Design review of an antibody Fv against a YlbF family regulator

The target is a YlbF family regulator from Bacillota, and the sequence shown may be just one domain of it. The site is a helical surface that mixes charged, polar and hydrophobic side chains. All structures and outcomes here come from computational prediction and have not been tested experimentally.

Target sequence: MNAYDKGTELARALKESDEFKALGKARRELDTDAGARDMVKDFLRKQMEMQIEVMSGKADVKAKQDSLQKLGELLSLNARARDYISAYFRFQQVMQDIYKMIGDAVGEGMDPFAEK

Starting Fv: VH: DVQLQESGPSLVKPSQTLSLTCSVTGDSVTLDFWSWIRKFPGNRLEYMGYVFFKGLAVYNPSLKSRISITRDTSKNQYYLDLNSVTTEDTATYYCANLRGEYWGQGTLVTVSA VL: DIVLTQSPATLSVTPGNSVSLSCRASQSVRNDLHWYQQKSHESPRLLIKAASERLSGIPSRFSGSGSGTDFTLSINSVETEDFGMYFCQQYLQVPLTFGGGTKLEIK

Folding the sequences together gives this model.
């Protein structure tokens, strides 16, 4: 059993998934509207920055939440941006589920506090 | 397959808050835009608002002072609260995803003294 | 707000004949227009998205056309199951708005 061979099979399965196909379709529609694409990029960047600040315990979470709300409202005025964001988060959930499956399977060896 | 089901009171008195629940099965409330829509007597439809990623919400400006749409990810539900109702708020209320692919069956809410 | 005006308000038709339903927007909505069917005591059912994209499972006798401000839903060879209300809805800007509807009824 070769982990790299199974990784290749997983990559193919992901590319053939309904979630990835929907993301590709939504991306092609988004690419027809540069303003919408820029809003999506900015929204995703800000969402990631806020996640990092929450993880680090920074005190400025409220200001970041307010900024994200304003951008989310502007983004929601664009059908292509709305559709892309939905497809994006659905595919991200698939990826997170897979990462969790892998992490659960190998977690004992990766945890220096686990006792065998 | 995604299913939506509205629940809540069928009768509300004027000046009270109308509170409705939408239960979502077959999909996660965290992964789409989830909306409330109402149909008045006389077949007029009104889009009330929607809630989406991270709990962000967008409201019809005509309702913004009275409306709140929230969600509970642990129960996979989202909610409508409409404050200070009048008889003009009598309608059938629907939950639906924003793209209109999935709808609840609707619940008639009557506002009457 | 974008106002959607549907005409006619009521359309009487004999099954087997074809009809067209009109939706006119007060300003351009590009192609961001949906068509719904709603039968008595049922929830709305999405037929056409993005002005012309028929959803999976919708009979081919339904088609949508138009862009900008003028949109048409066509039903070729109307069947008895097609009677009910038809609504257009714009998807371009908040507040999302619906047309007043067209009632399709048997002649």
């Amino acid at each position: 059993m070769n982990a790299y061979d199974k990784g290749t099979e997983l990559a193919r399965a992901l590319k053939e998934s309904d979630e990835f196909k929907a993301l590709g379709k939504a991306r092609r529609e988004l690419d027809t509207d540069a303003g919408a694409r820029d809003m999506v990029k900015d929204f995703l960047r800000k969402q990631m920055e806020m996640q990092i600040e929450v993880m680090s315990g920074k005190a400025d979470v409220k200001a970041k939440q307010d900024s994200l709300q304003k951008l989310g409202e502007l983004l929601s005025l664009n059908a292509r941006a709305r559709d892309y964001i939905s497809a994006y988060f659905r595919f991200q959930q698939v990826m997170q589920d897979i990462y969790k499956m892998i992490g659960d399977a190998v977690g004992e060896g990766m945890d220096p506090f686990a006792e065998k | 397959d995604v299913q939506l089901q509205e629940s809540g009171p069928s009768l509300v008195k004027p000046s009270q808050t109308l509170s409705l629940t939408c239960s979502v099965t077959g999909d996660s409330v965290t992964l789409d835009f989830w909306s409330w829509i109402r149909k008045f007597p006389g077949n007029r439809l009104e889009y009330m608002g929607y809630v989406f990623f991270k709990g962000l919400a967008v409201y019809n400006p005509s309702l913004k002072s009275r409306i709140s749409i929230t969600r509970d990810t642990s129960k996979n539900q989202y909610y409508l609260d409409l404050n200070s109702v009048t008889t003009e708020d009598t309608a059938t209320y629907y939950c639906a995803n924003l793209r209109g692919e999935y709808w609840g069956q609707g619940t008639l809410v009557t506002v009457s003294a | 707000d974008i106002v959607l005006t549907q005409s006619p308000a009521t359309l009487s038709v004999t099954p087997g004949n074809s009809v067209s339903l009109s939706c006119r927007a007060s300003q351009s909505v590009r192609n961001d227009l949906h068509w719904y069917q709603q039968k008595s005591h049922e929830s709305p059912r999405l037929l056409i998205k993005a002005a012309s994209e028929r959803l999976s499972g919708i009979p081919s006798r339904f088609s949508g056309s138009g862009s900008g401000t003028d949109f048409t839903l066509s039903i070729n060879s109307v069947e008895t199951e097609d009677f009910g209300m038809y609504f257009c809805q714009q998807y371009l800007q908040v507040p999302l708005t619906f047309g007043g509807g067209t009632k399709l009824e048997i002649k």

Binder residues are labelled HC (heavy chain) or LC (light chain), and unlabelled residues are the target's. Numbering is sequential along each chain. Initially, CDR-H1 faces Arg90, CDR-H2 lies along the stretch from Gln69 to Ser76, and CDR-H3 and CDR-L3 meet around Arg82 and Asp83. Each variant is made from, and compared with, the best design so far, called the parent sequence.

1. The combined HC Asp32Pro and HC Lys54Ser change is predicted to hurt binding badly. HC Asp32 forms a salt bridge with Arg90, while HC Lys54 only grazes Gln47 and Gln51. The variant cannot be placed reliably on the target. Proline removes the charge and constrains the backbone, a plausible cause, though either edit could contribute.

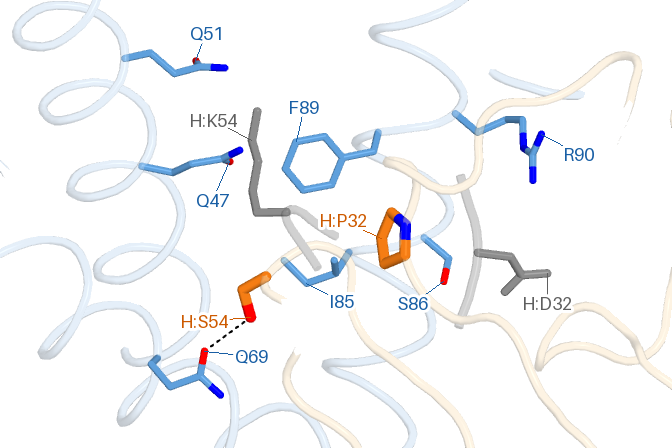
HC Asp32Pro and HC Lys54Ser with Gln47, Gln51, Ser86 and Arg90, showing old side chains in gray, new ones in orange and target residues in blue. Each close-up shows one of several predicted models, with close polar atoms joined by dashes; the text counts only contacts that most of the models share.

2. Introducing HC Leu31Phe and HC Lys54Thr is expected to lower binding sharply. HC Leu31 rests against Arg90 and Gln93, and its backbone hydrogen-bonds to Arg90. No dependable binding mode remains. A rigid ring may fit poorly in the leucine's place, but the edits are not separated.

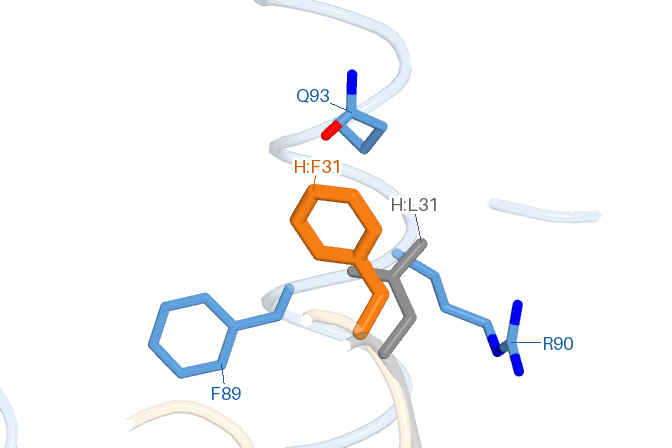
HC Leu31Phe beside Phe89, Arg90 and Gln93.

3. For HC Phe52Met with LC Leu92Pro, the predicted call is greatly reduced binding. HC Phe52 lies over Gly72, and LC Leu92 brushes Leu77, Asn78 and Arg82. The variant's placement is uncertain. Losing a flat ring over exposed helix backbone could matter, as could a proline reshaping CDR-L3.

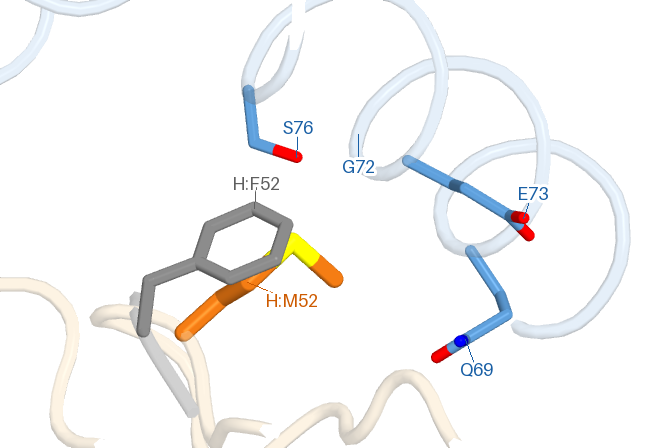
HC Phe52Met with Gln69, Gly72, Glu73 and Ser76.

4. The HC Asp27Gln variant is built from the parent sequence and is predicted to be the weaker binder. The salt bridge with Arg90 dwindles to a glancing contact, and HC Leu31 stops leaning on that arginine. New contacts from HC Phe33 to Ile85 and HC Tyr50 to Arg82 do not compensate. The negative charge appears to matter here.

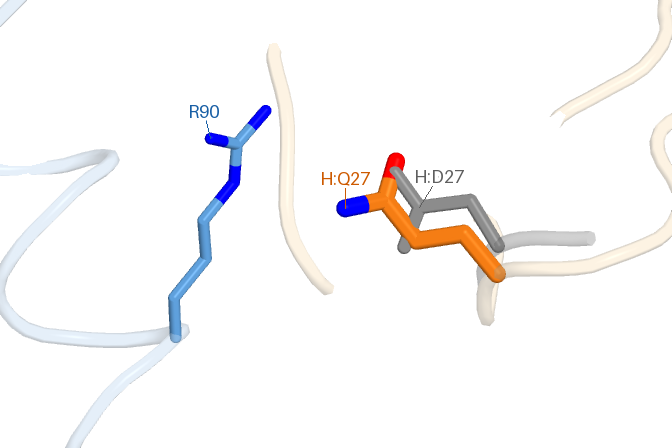
HC Asp27Gln next to Arg90.

5. The variant with HC Leu31Asn and HC Leu56Glu, modelled with the target, is seemingly a much weaker binder. The original leucines contact Arg90 and Gln93, and Phe43 and Gln69, respectively. With both made polar, no convincing complex emerges, and the loss cannot be assigned to either alone.

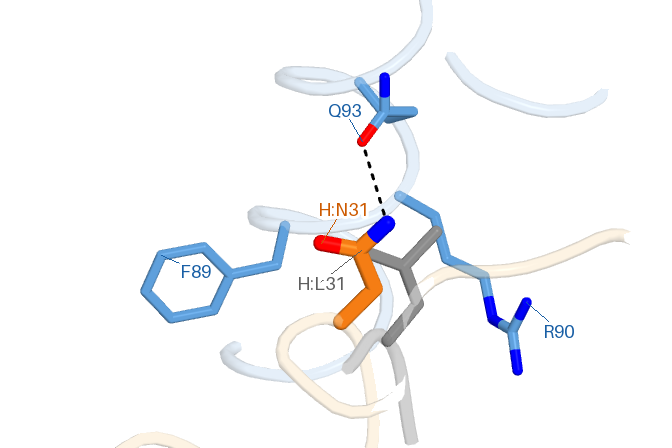
HC Leu31Asn with Phe89, Arg90 and Gln93.

6. The HC Leu31Gly and HC Leu56Tyr change is predicted to hurt binding. Glycine removes the side chain lying against Arg90 and Gln93, while tyrosine adds bulk near Phe43 and Gln69. The drop is smaller than with the previous pair, but the modelled arrangement is too uncertain to explain why.

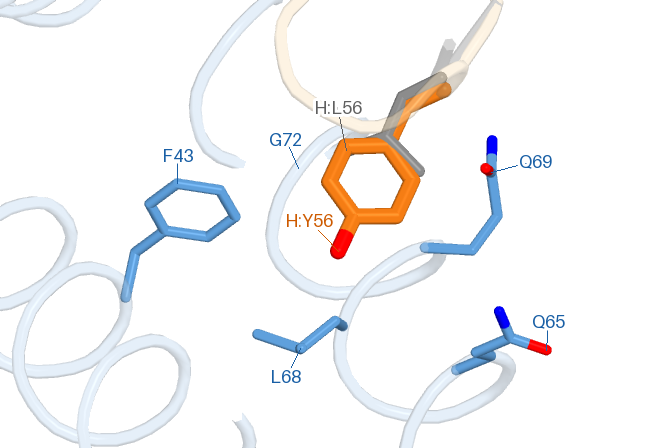
HC Leu56Tyr among Phe43, Leu68, Gln69 and Gly72.

7. Introducing HC Asp32Trp is expected to lower binding severely. A bulky neutral ring replaces a salt-bridge partner of Arg90, and the Fv no longer docks reliably. Together with the proline variant, this suggests that the position needs a small acidic side chain.

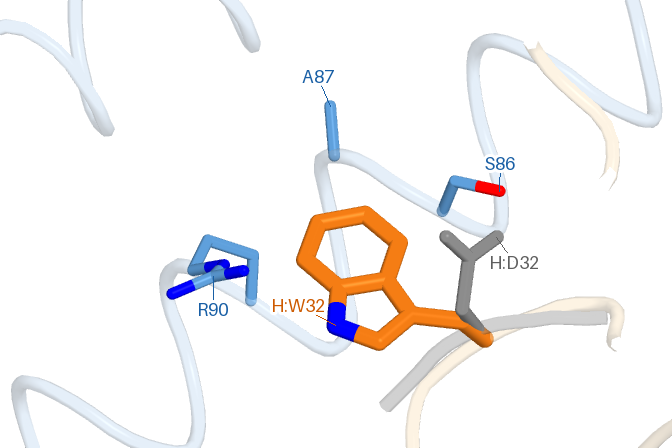
HC Asp32Trp near Ser86, Ala87 and Arg90.

8. For HC Asp27Ser with LC Asp32Trp, the predicted call is far weaker binding. Serine cannot keep the salt bridge to Arg90, and tryptophan replaces an aspartate at the fringe of Ala79 and Arg80. No trustworthy complex results. Each edit removes an acid near an arginine, so both may contribute.

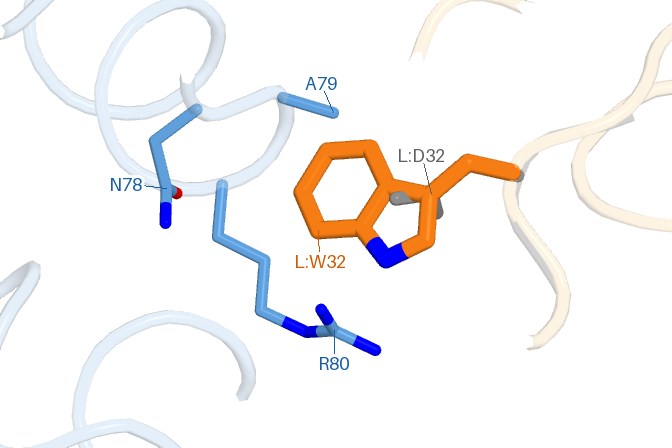
LC Asp32Trp with Asn78, Ala79 and Arg80, the variant laid onto the earlier design's pose.

9. The HC Arg99Ser variant is predicted to be neither stronger nor weaker than the parent sequence, which is retained. Serine makes no lasting target contact, giving up a salt bridge with Asp83 but also an unfavorable approach to Arg90. Elsewhere, the LC Arg30 salt bridge to Asp33 and the LC Tyr91 hydrogen bond to Asp83 disappear, as does the like-charge pairing of LC Lys49 with Lys25. Lost attraction and relieved repulsion may roughly cancel.

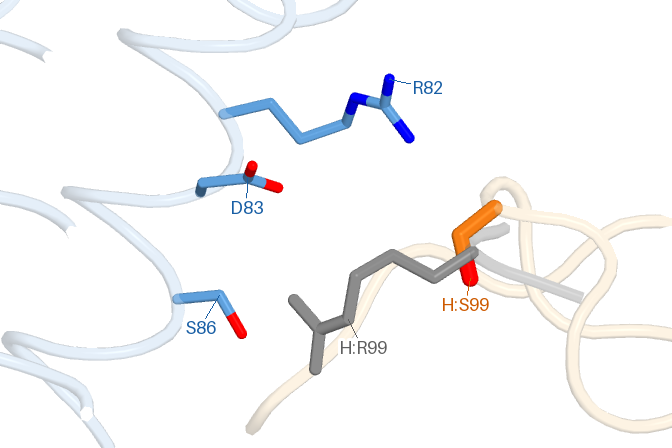
HC Arg99Ser with Arg82, Asp83 and Ser86.

10. The HC Leu31Lys variant, modelled with the target, is seemingly a far weaker binder. Lysine brings positive charge to where leucine rests on Arg90 and Gln93, and the complex becomes poorly defined. Repulsion may contribute, but the phenylalanine, asparagine and glycine variants also lose ground, albeit alongside other edits. Leucine's shape and hydrophobicity are the likelier common thread.

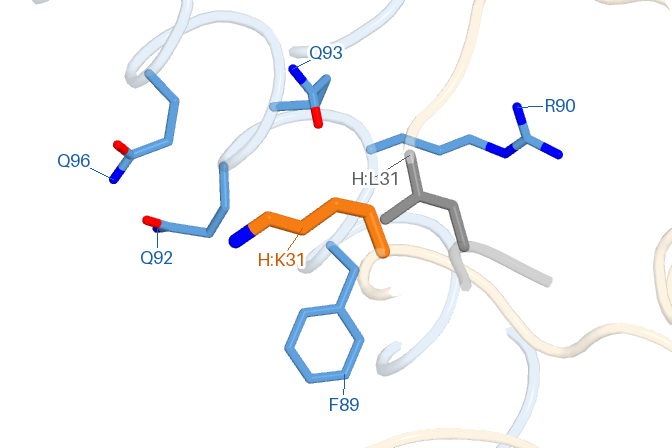
HC Leu31Lys among Phe89, Arg90, Gln93 and Gln96.

11. The HC Asp27Asn and HC Tyr50Trp change is predicted to hurt binding heavily. Asparagine removes a charge facing Arg90, and tryptophan lacks the hydroxyl of HC Tyr50, which hydrogen-bonds to the side chain and backbone of Ser76. The Fv finds no credible position, and either loss could be responsible.

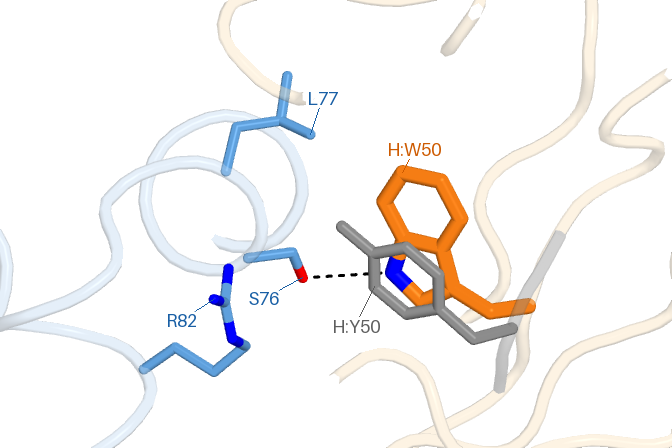
HC Tyr50Trp with Ser76, Leu77 and Arg82.

12. Introducing HC Phe33Asp and HC Lys54His is expected to lower binding steeply. HC Phe33 sits against Arg82 and Ser86, whereas HC Lys54 is peripheral. The variant's docking is unresolved. An acid near Arg82 looks attractive, but it may be a poor substitute for the ring's broad surface.

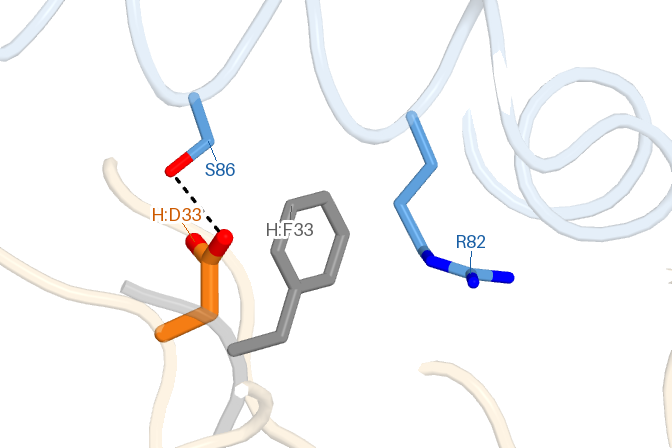
HC Phe33Asp beside Arg82 and Ser86.

13. For LC Leu92Phe with LC Val94Pro, the predicted call is enhanced binding, and this becomes the parent sequence. LC Phe92 only skims Leu77 and Ala79, and LC Pro94 keeps valine's contact with Leu77. HC Leu31 gains Phe89 and HC Tyr50 gains Arg82, while LC Arg30 loses its salt bridge to Asp33 and LC Tyr91 its hydrogen bond to Asp83. The local contacts explain little, though proline may steady the loop.

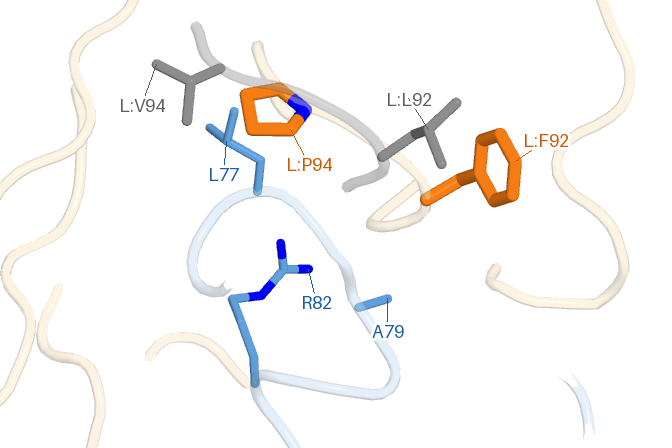
LC Leu92Phe and LC Val94Pro with Leu77, Ala79 and Arg82.

14. The variant with HC Gly55Lys and HC Leu98Asn is predicted to be the stronger binder, and both edits carry forward. HC Lys55 makes a backbone hydrogen bond to Gln69, where glycine had no stable contact. HC Asn98 hydrogen-bonds to Arg82, which leucine merely touched. HC Phe52 gains Phe89 and HC Val58 gains Ser76, while HC Phe53 leaves Ile85, LC Arg30 eases off Arg80, and LC Tyr91 loses its backbone bond to Arg82. The new hydrogen bonds plausibly help, but neither edit is tested alone.

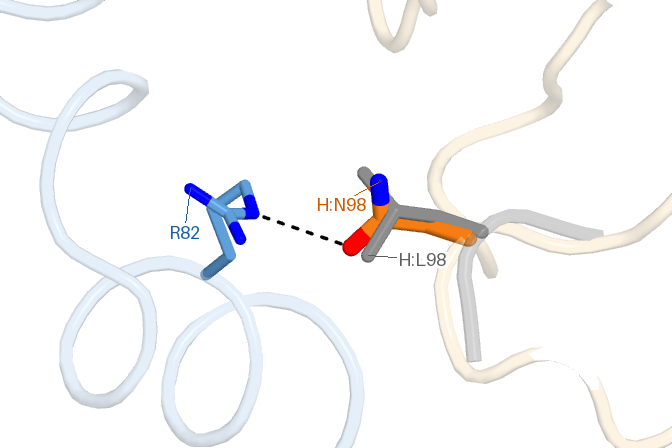
HC Leu98Asn next to Arg82.

15. The HC Leu56Gly variant, modelled with the target, is seemingly a stronger binder and becomes the parent sequence. Leucine by now lies against Gly72 and Glu73, whereas glycine scarcely reaches Glu73. HC Phe53 settles onto Gly72 and Leu75, although HC Lys55 loses its backbone bond to Gln69. Removing the side chain probably makes room for that ring, which glutamate and tyrosine would not have done.

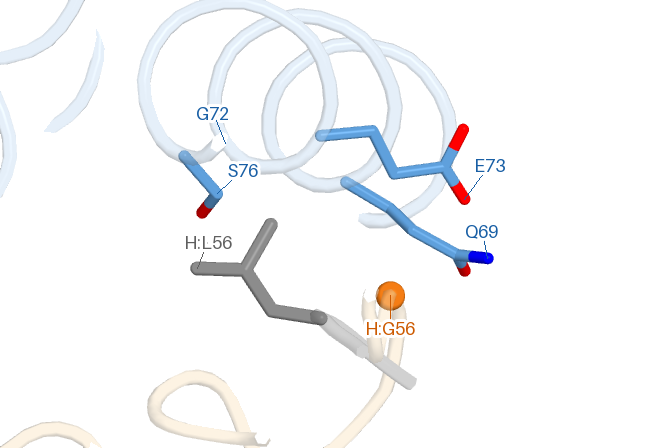
HC Leu56Gly with Gln69, Gly72, Glu73 and Ser76.

16. The HC Phe33Glu change is predicted to hurt binding greatly. The ring lies against Ser76 and Arg82, but glutamate makes only faint contact with Arg82 and Ser86, with no salt bridge. HC Leu31 and HC Phe52 both lose Phe89, and HC Lys55 loses Gln69, despite some contacts returning elsewhere. As with aspartate, charge seems unable to replace aromatic packing.

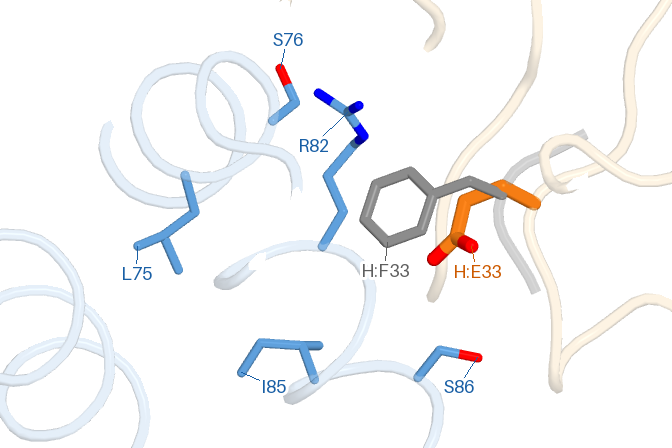
HC Phe33Glu among Ser76, Arg82, Ile85 and Ser86.

17. Introducing HC Lys55Ser and LC Asp32Trp is expected to lower binding substantially. Serine touches Gly72 instead of Gln69. Tryptophan spreads over Ala79, Arg80 and Asp83 but forfeits the salt bridge that LC Asp32 now makes with Arg80. HC Phe53 loses Phe43, Gly72 and Leu75, while HC Lys54 and HC Phe33 pick up contacts. The lost salt bridge and shifted ring are both plausible causes.

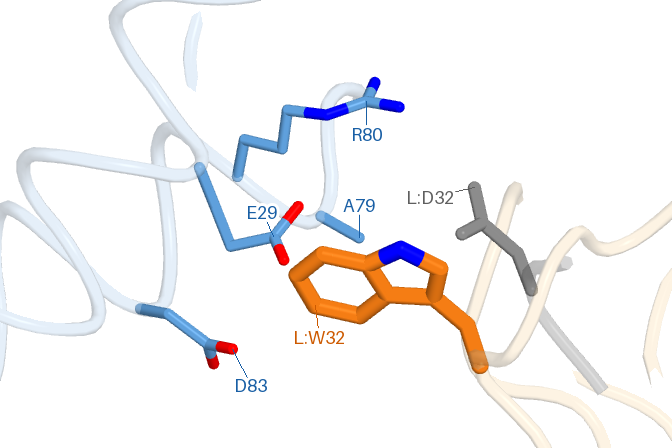
LC Asp32Trp with Glu29, Ala79, Arg80 and Asp83.

18. For HC Thr30Ser, the predicted call is essentially unchanged binding, and the parent sequence stays. Neither residue holds a contact with the target, so the missing methyl group presumably matters little.

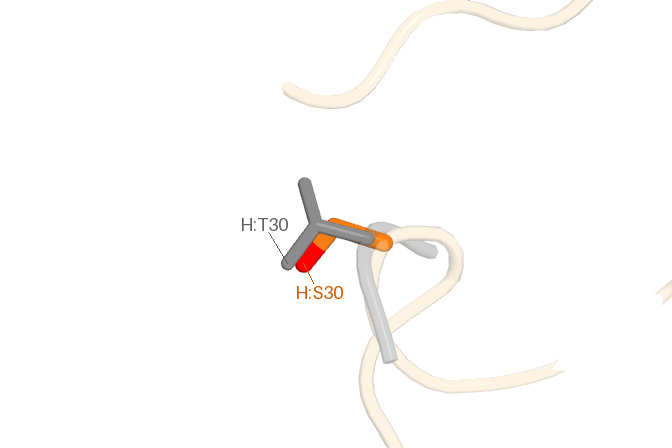
HC Thr30Ser, with no target residue close enough to draw.

The best design is variant 15, which carries HC Gly55Lys, HC Leu56Gly, HC Leu98Asn, LC Leu92Phe and LC Val94Pro. It is predicted to bind far better than the starting Fv, with a confidently modelled interface.

Final Fv: VH: DVQLQESGPSLVKPSQTLSLTCSVTGDSVTLDFWSWIRKFPGNRLEYMGYVFFKKGAVYNPSLKSRISITRDTSKNQYYLDLNSVTTEDTATYYCANNRGEYWGQGTLVTVSA VL: DIVLTQSPATLSVTPGNSVSLSCRASQSVRNDLHWYQQKSHESPRLLIKAASERLSGIPSRFSGSGSGTDFTLSINSVETEDFGMYFCQQYFQPPLTFGGGTKLEIK

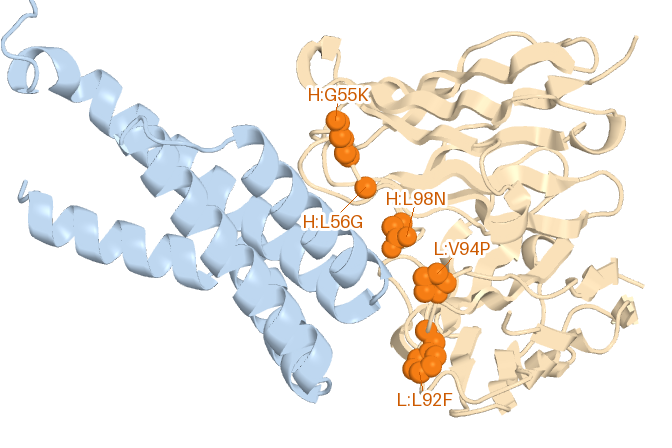
The whole final complex, with the target in pale blue, the binder in pale orange and side chains that differ from the start as orange spheres.

For this target, the predictions favor acids at HC 27 and HC 32 to pair with Arg90, and leucine at HC 31 to lie against Phe89, Arg90 and Gln93. They favor phenylalanine at HC 33 against Ser76 and Arg82, and glycine at HC 56, apparently leaving HC Phe53 room to reach Gly72 and Leu75.

Other preferences rest on paired edits. These are HC Tyr50 and HC Asn98 hydrogen-bonding to Arg82, HC Phe52 against Ile85 and Phe89, HC Lys55 by Gln69, LC Asp32 opposite Arg80, and LC Phe92 and LC Pro94 near Leu77. Serine appears tolerated at HC 30 and HC 99.

The predictions argue against neutralizing the acids that face Arg90, replacing HC Leu31, adding bulk at HC 56, or trading the HC Phe33 ring for an acid simply because an arginine is nearby.